Editing a minibinder against the WbuC cupin domain

The target is the cupin fold metalloprotein WbuC, a cupin domain-containing protein from Gammaproteobacteria.

Target sequence: MERYRTFGQNDWQTLQERAEASNRKRAHFNLHTSFDESIQKTLICLLYGTYIPPHYHRHKYQKELFVVLKGRVKVLFFDHVAKVTEVLYLGGEGQSCMVEISHNSIHTVVCLSELAHVMEIKEGPFLKDDCKEFLQWTISEQDQRAGDYVRWLEIASENQVYG

Starting binder: MTELERLSERAEETKDRAEQKSLLAQLRKMHIEIGAADPDGSPQGIADANMAFLAIRILNQKLAQ

Predicted structure:
Amino acid sequence: MERYRTFGQNDWQTLQERAEASNRKRAHFNLHTSFDESIQKTLICLLYGTYIPPHYHRHKYQKELFVVLKGRVKVLFFDHVAKVTEVLYLGGEGQSCMVEISHNSIHTVVCLSELAHVMEIKEGPFLKDDCKEFLQWTISEQDQRAGDYVRWLEIASENQVYG
Amino acid sequence: MTELERLSERAEETKDRAEQKSLLAQLRKMHIEIGAADPDGSPQGIADANMAFLAIRILNQKLAQ
């Protein structure tokens, strides 16, 4: 590795092009070169309409820092029966630009602007047990309800349940 | 050796500006196609996308010089 690396507009444009071509409407690039690195950093381009299923991480070391570099996003937290327990807005004028999310916190992120540039920072190394956990009520990305669900997530408030 | 691996190796080695431009076009197309073909973000699809991304970065840096 060189003395330093910079990531700029060309890199974000490359990532955006992949996100635009993807049915997932998002794309990511791992800045870390191996899963053994102690600091894992991922660049993520989110497009409006992307659906990230609600999930959590079970191990105490699996907290993550989520940083909004461009655009606006909504973070939603849930209880174990799919009720929205809290909503946060990041990246807009006067809003926070980052959130640290602890383990066992069921959450998702919704893109509110046309696009968003986000960085995710996690403690490494990545272990086999470090998989995302989903709940029985989680609507998968391939489910035909996913589009309606993400539109609902965009407008959902605390104490609401989909359906 | 996959075509992606071959193109990525050439991207690192080549000093020819015409080849650099040709590789960049091919790798940008492949990067998009990898994303379109892997809707679930499989481990192999992620690895392929990262390889293409890094090769594109190398070529952009070379062409900017």

All structures and binding effects described here are predicted by computation, and none has been measured.

Design 1. In a word, the predicted verdict on H31L is "worse". His31, in the binder's second helix, rests against target Thr14 and Arg18 and hydrogen bonds to Arg18. Leucine's side chain cannot make that bond, which may explain the loss, though the variant cannot be placed reliably on the target. The starting binder remains the working design.

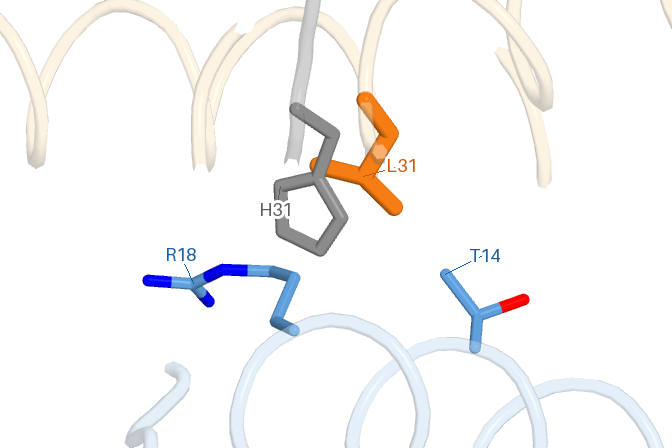
H31L beside target Thr14 and Arg18, with the old side chain in gray, the new one in orange and the target's residues in blue. Dashes in these pictures mark polar contacts in a single prediction; the discussion ignores those that don't recur across predictions.

Design 2. Two edits are made to the binder's third helix, N50M and I56T, and the predicted outcome is a decline in binding. Beforehand, binder Asn50 lies against target Phe29, and binder Ile56 against target Thr14. Methionine gives up a polar amide and threonine offers less nonpolar surface. With no trustworthy model of the new complex, either could be responsible, and both are dropped.

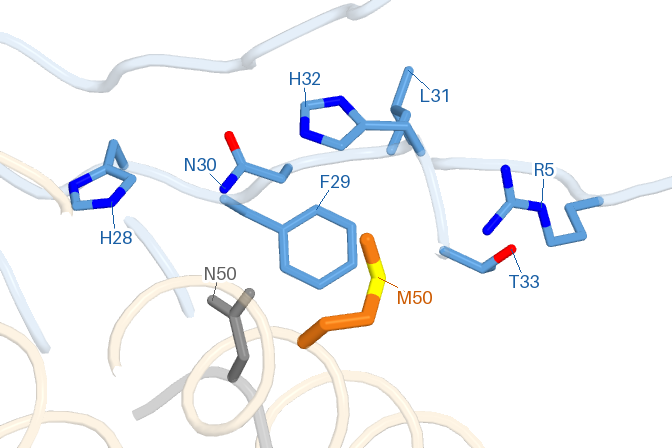
N50M with target His28, Phe29, Asn30 and their neighbours.

Design 3. Introduced into the working design, G41D and Q44E produce a large predicted gain in binding. Both lie in the binder's loop between its second and third helices. Gly41 only grazes target Arg24, whereas Asp41 forms a salt bridge with it. Binder Asp38 also gains a hydrogen bond to target Ser22 and contact with Arg24, and binder Asp40 bonds to target His28. Position 44 makes no lasting contact either way, so the new charge pair is the likelier cause, although it is not tested alone. Both edits are carried forward.

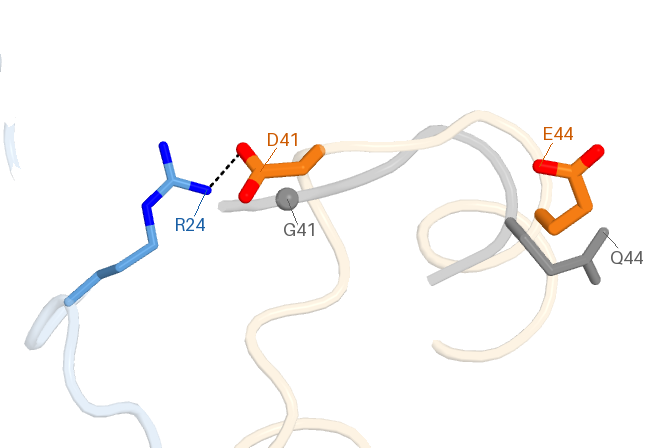
G41D and Q44E with target Arg24.

Design 4. In this binder, F53W with L54F is a major setback for predicted binding. Phe53, in the binder's third helix, sits among target Phe7, Asp11, Thr14, Leu15 and Phe29, while binder Leu54 leans on that same Phe29. Both replacements are bulkier and may overcrowd this largely nonpolar patch, but no dependable binding arrangement emerges to confirm it. Neither is kept.

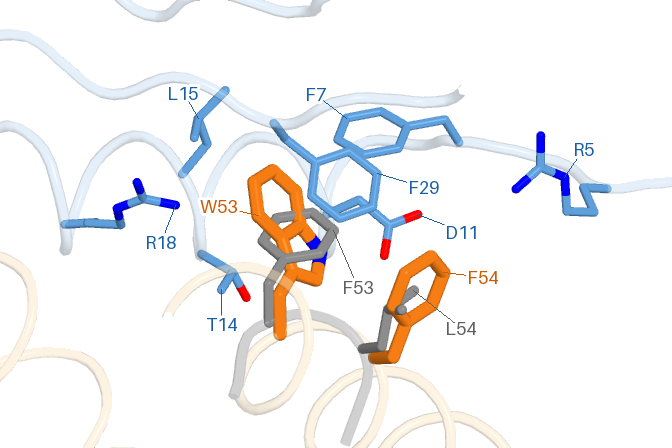
F53W and L54F near target Phe7, Asp11, Thr14, Leu15 and Phe29.

Design 5. The variant carrying R28L and I32L is expected to grip the target far more loosely than before. In the second helix, binder Arg28 forms a salt bridge with target Glu17, and binder Ile32 touches target Ala21. Leucine removes the charge at the first position and changes the branching at the second. The lost bridge is a plausible cost, but the variant's placement is uncertain and the effects cannot be separated. The working design stands.

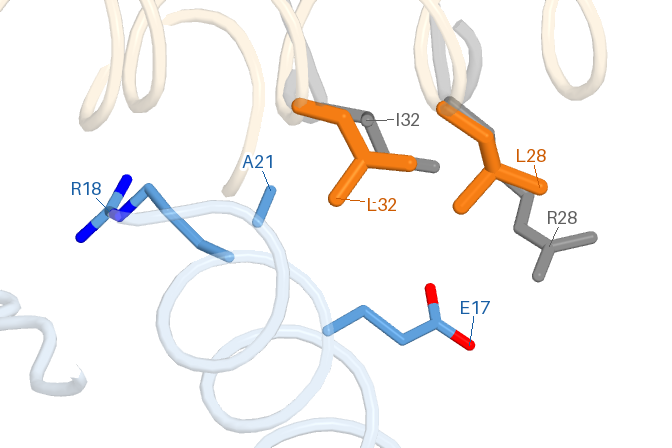
I32L and R28L, laid onto the earlier design's pose, with target Glu17, Arg18 and Ala21.

Design 6. For I32T with A49H, the prediction comes down to "much worse". Threonine puts a smaller, more polar group where binder Ile32 meets target Ala21. Ala49, in the binder's third helix, lies close enough to target Arg18 to hydrogen bond through its backbone, so a histidine ring may not fit there. This remains an inference, since no convincing complex is found. Both edits are discarded.

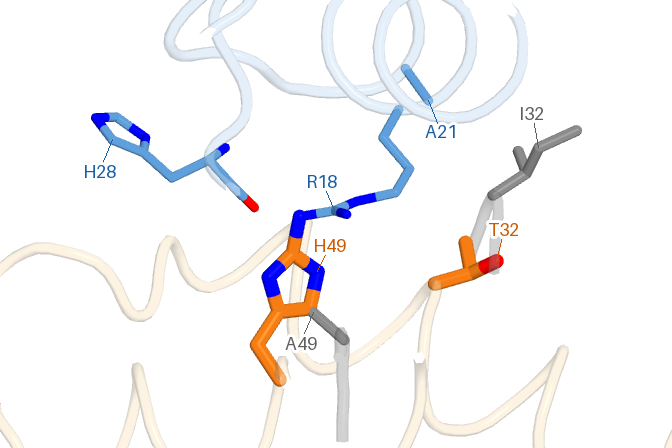
A49H and I32T with target Arg18, Ala21 and His28.

Design 7. The binder receives D40N and L54F, and predicted binding declines steeply. In the binder's loop, Asp40 hydrogen bonds to target His28; the neutral Asn40 loses that bond and merely brushes target Arg24. Binder Phe54 touches target Phe29 just as leucine does. Binder Pro43 reaches target Phe35, but binder Asp38, Ala49 and Arg57 lose their respective contacts with target Ser22, Arg18 and Phe7. L54F also appears in design 4, so the lost charge cannot be assumed to be the cause. The pair is set aside.

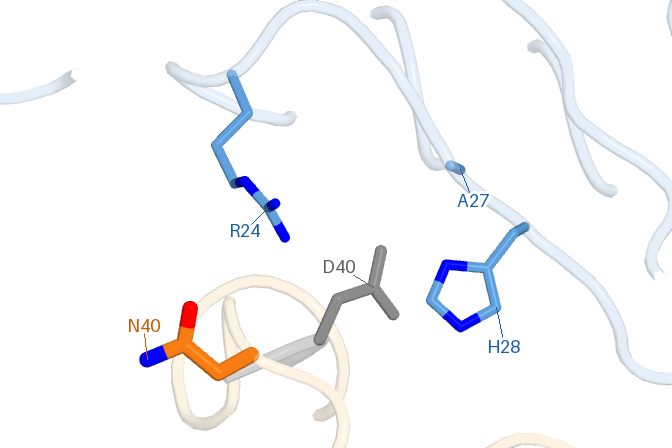
D40N with target Arg24, Ala27 and His28.

Design 8. Added to the working design, D41L and F53Y produce a large loss in computed binding. Leucine cannot keep binder Asp41's salt bridge to target Arg24. Tyrosine adds a hydroxyl to binder Phe53's ring, near target Phe7, Leu15 and Phe29, where a polar group may find no partner. Either could hurt, and the modelled complex is too uncertain to say which. Neither goes forward.

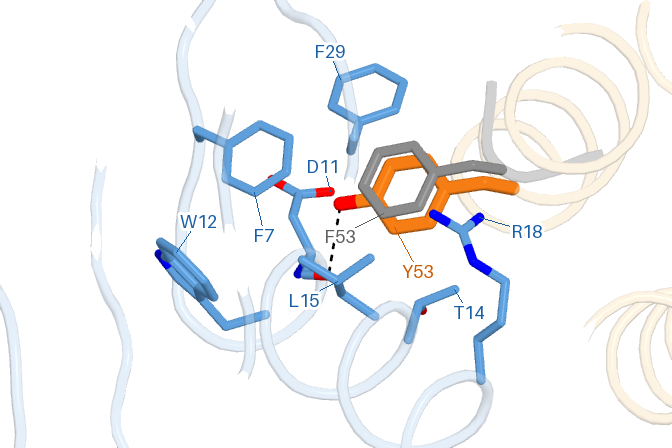
F53Y among target Phe7, Asp11, Thr14, Leu15 and Phe29.

Design 9. In this binder, R28E is a setback for predicted binding. Binder Arg28 pairs with target Glu17, but Glu28 finds no stable partner and puts a negative charge near another. Because the edit is made alone, it is good evidence that a positive side chain suits this position. Arg28 stays.

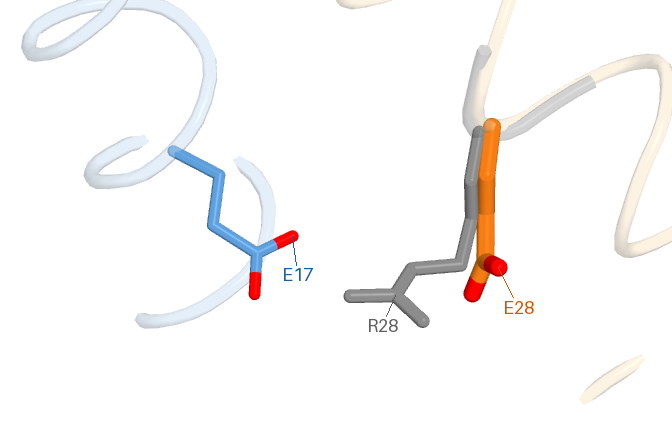
R28E with target Glu17.

Design 10. The P39K variant's predicted grip on the target is tighter than before. Neither proline nor lysine at this binder loop position holds a contact with the target, but the neighbours change. Binder Ala36 now touches target Ala21, binder Asp38 hydrogen bonds to target Asn23, and binder Asp40 trades its bond to target His28 for a salt bridge with Arg18. Proline restricts the backbone, so replacing it may let the loop settle more favorably. P39K joins the working design.

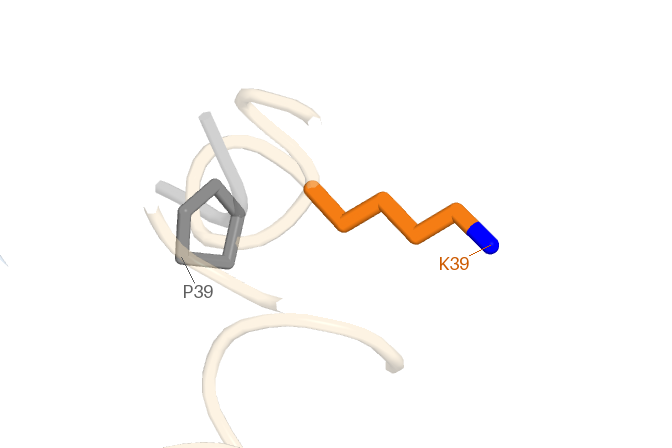
P39K, with no target residue close enough to be drawn.

Design 11. Summed up in a word, G35A is predicted to be worse. Gly35, in the binder's second helix, skims target Arg18, Ala21, Ser22 and Asn23. Alanine's methyl group makes contact with Arg18 and Ser22, but binder Ala36 leaves target Ala21, and binder Asp38 loses its hydrogen bonds to Ser22 and Asn23. Even a methyl seems enough to push the neighbouring residues out of place. Glycine is retained.

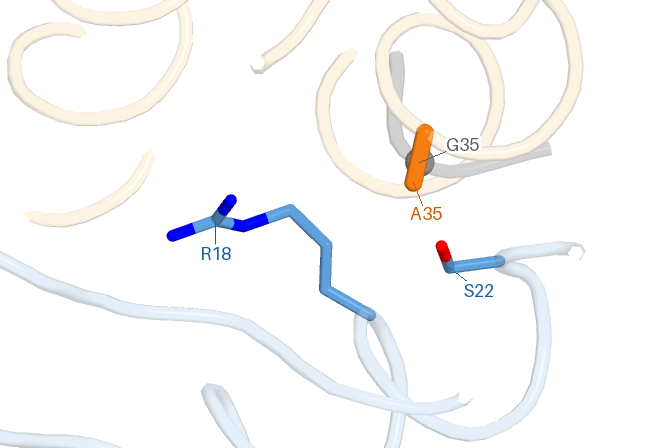
G35A with target Arg18 and Ser22.

Design 12. The edits R28M and D38Y are made, and the computed outcome is a sharp decline in binding. Binder Met28 loses the salt bridge to target Glu17. In the loop, binder Tyr38 lies against target Arg24 and Glu141, giving up aspartate's hydrogen bonds to Ser22 and Asn23. Nonpolar contacts shift elsewhere, with some gained and others lost. The new packing apparently cannot replace the polar links, though each edit's share is unknown. Both are dropped.

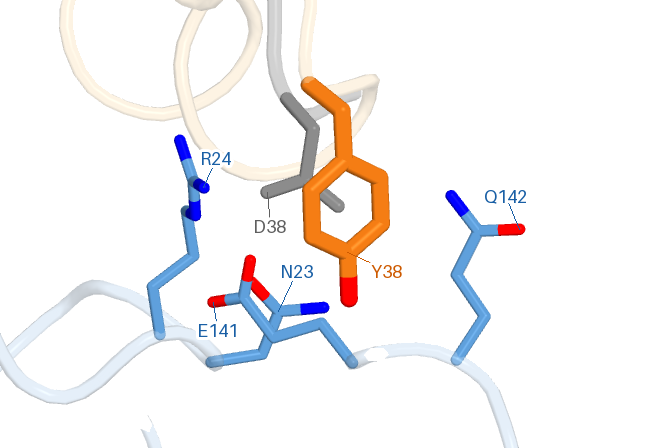
D38Y, with the old binder laid onto the new pose, near target Asn23, Arg24, Glu141 and Gln142.

Design 13. Introduced into the working design, G35A and N50D produce a predicted loss in binding. Binder Asp50 keeps asparagine's contact with target Phe29 and adds a salt bridge to target Arg18. Binder Ala35 again presses on Arg18, and the binder again loses Ala36's contact with target Ala21 and Asp38's bond to target Ser22. Its Ile32 also parts from target Glu17. Since G35A is unfavorable alone, we can say only that N50D does not rescue it. The working design is unchanged.

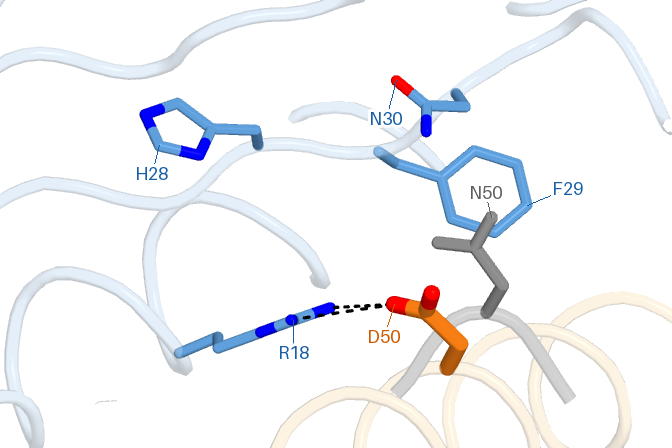
N50D with target Arg18, His28, Phe29 and Asn30.

Design 14. A36L is a severe setback for this binder's predicted binding. In the binder's second helix, both Ala36 and Leu36 touch target Ala21. The only other change is that target Phe7 contacts binder Phe53 in place of binder Arg57. The contacts do not explain so large a drop, although leucine may be too bulky this near the loop. Alanine stays.

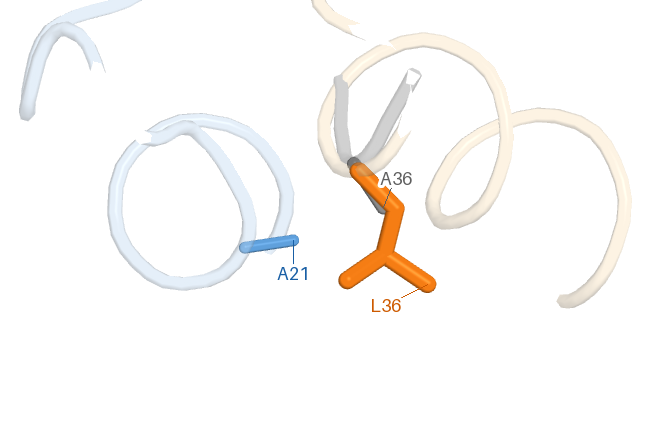
A36L with target Ala21.

Design 15. With N50F and F53L, the binder's modelled grip is far looser than before. Binder Asn50 and Phe53 both touch target Phe29, and Phe53 also covers target Asp11, Thr14 and Leu15. The edits put a large ring at position 50 and remove the one at 53, possibly crowding one site while underfilling the other. No reliable placement is available to check this, and neither edit is kept.

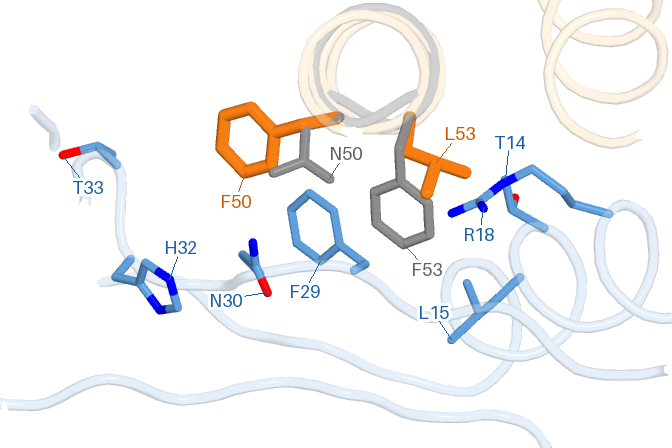
F53L and N50F, laid onto the earlier design's pose, with target Thr14, Leu15, Arg18 and Phe29.

Design 16. The one-word prediction for H31N with N50Q is "better". Binder Asn31 preserves histidine's hydrogen bond and contact with target Arg18, and bonds to the backbone of target Thr14, against which histidine only rests. The longer binder Gln50 keeps target Phe29 and reaches Asn30, hydrogen bonding to its backbone. Binder Ile34 now meets target Arg18, and binder Asp40 touches target Ala27 and bonds to the backbone of His28. In exchange, binder Ile32, Ala36 and Asp38 let go of target Glu17, Ala21 and Asn23, respectively. Both amides appear well placed to bond to the target's backbone, but neither can be credited alone. Both are carried forward.

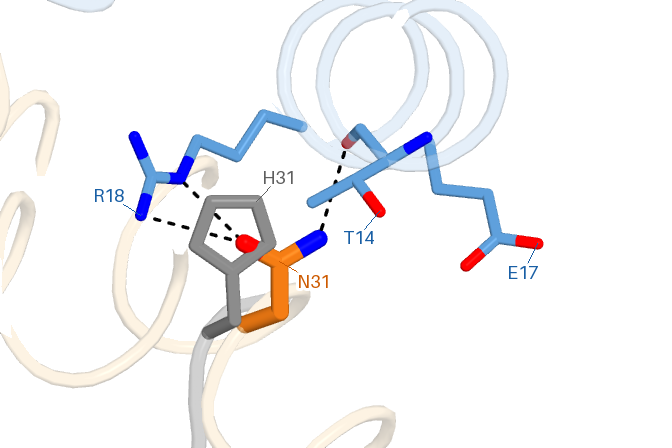
H31N with target Thr14, Glu17 and Arg18.

Design 16 is the best overall, combining H31N, P39K, G41D, Q44E and N50Q. It is predicted to bind far better than the starting binder, and its interface is modelled with confidence.

Final binder: MTELERLSERAEETKDRAEQKSLLAQLRKMNIEIGAADKDDSPEGIADAQMAFLAIRILNQKLAQ

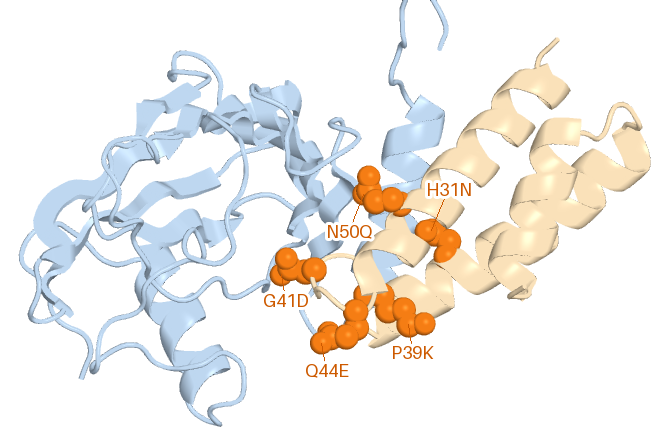
The whole final complex, with the target in pale blue, the binder in pale orange and the side chains that differ from the start as orange spheres.

What does this target want from a binder? The predictions favor a nonpolar centre surrounded by well-matched polar groups. On the binder's third helix, Phe53 covers target Asp11, Thr14, Leu15 and Phe29, with Leu54 alongside. Every design that replaces either fares much worse, though always with a second edit present. Binder Arg57, never varied, forms a salt bridge with target Asp11 and bonds to the backbone of Thr6.

Around that centre, the predictions favor a positive side chain at binder position 28, facing target Glu17, and aspartates at 38, 40 and 41, facing target Ser22, His28 and Arg24. They favor asparagine at binder position 31 together with glutamine at 50, hydrogen bonding to target Thr14, Arg18 and Asn30. Lysine is preferred to proline at binder position 39, apparently through its effect on the loop.

The models argue against adding bulk at binder Gly35 and Ala36 and, less conclusively, at Ala49. They also disfavor reversing the charge at position 28 and designs that exchange these polar partners for nonpolar ones. A new contact is not enough if it costs the hydrogen bonds around it.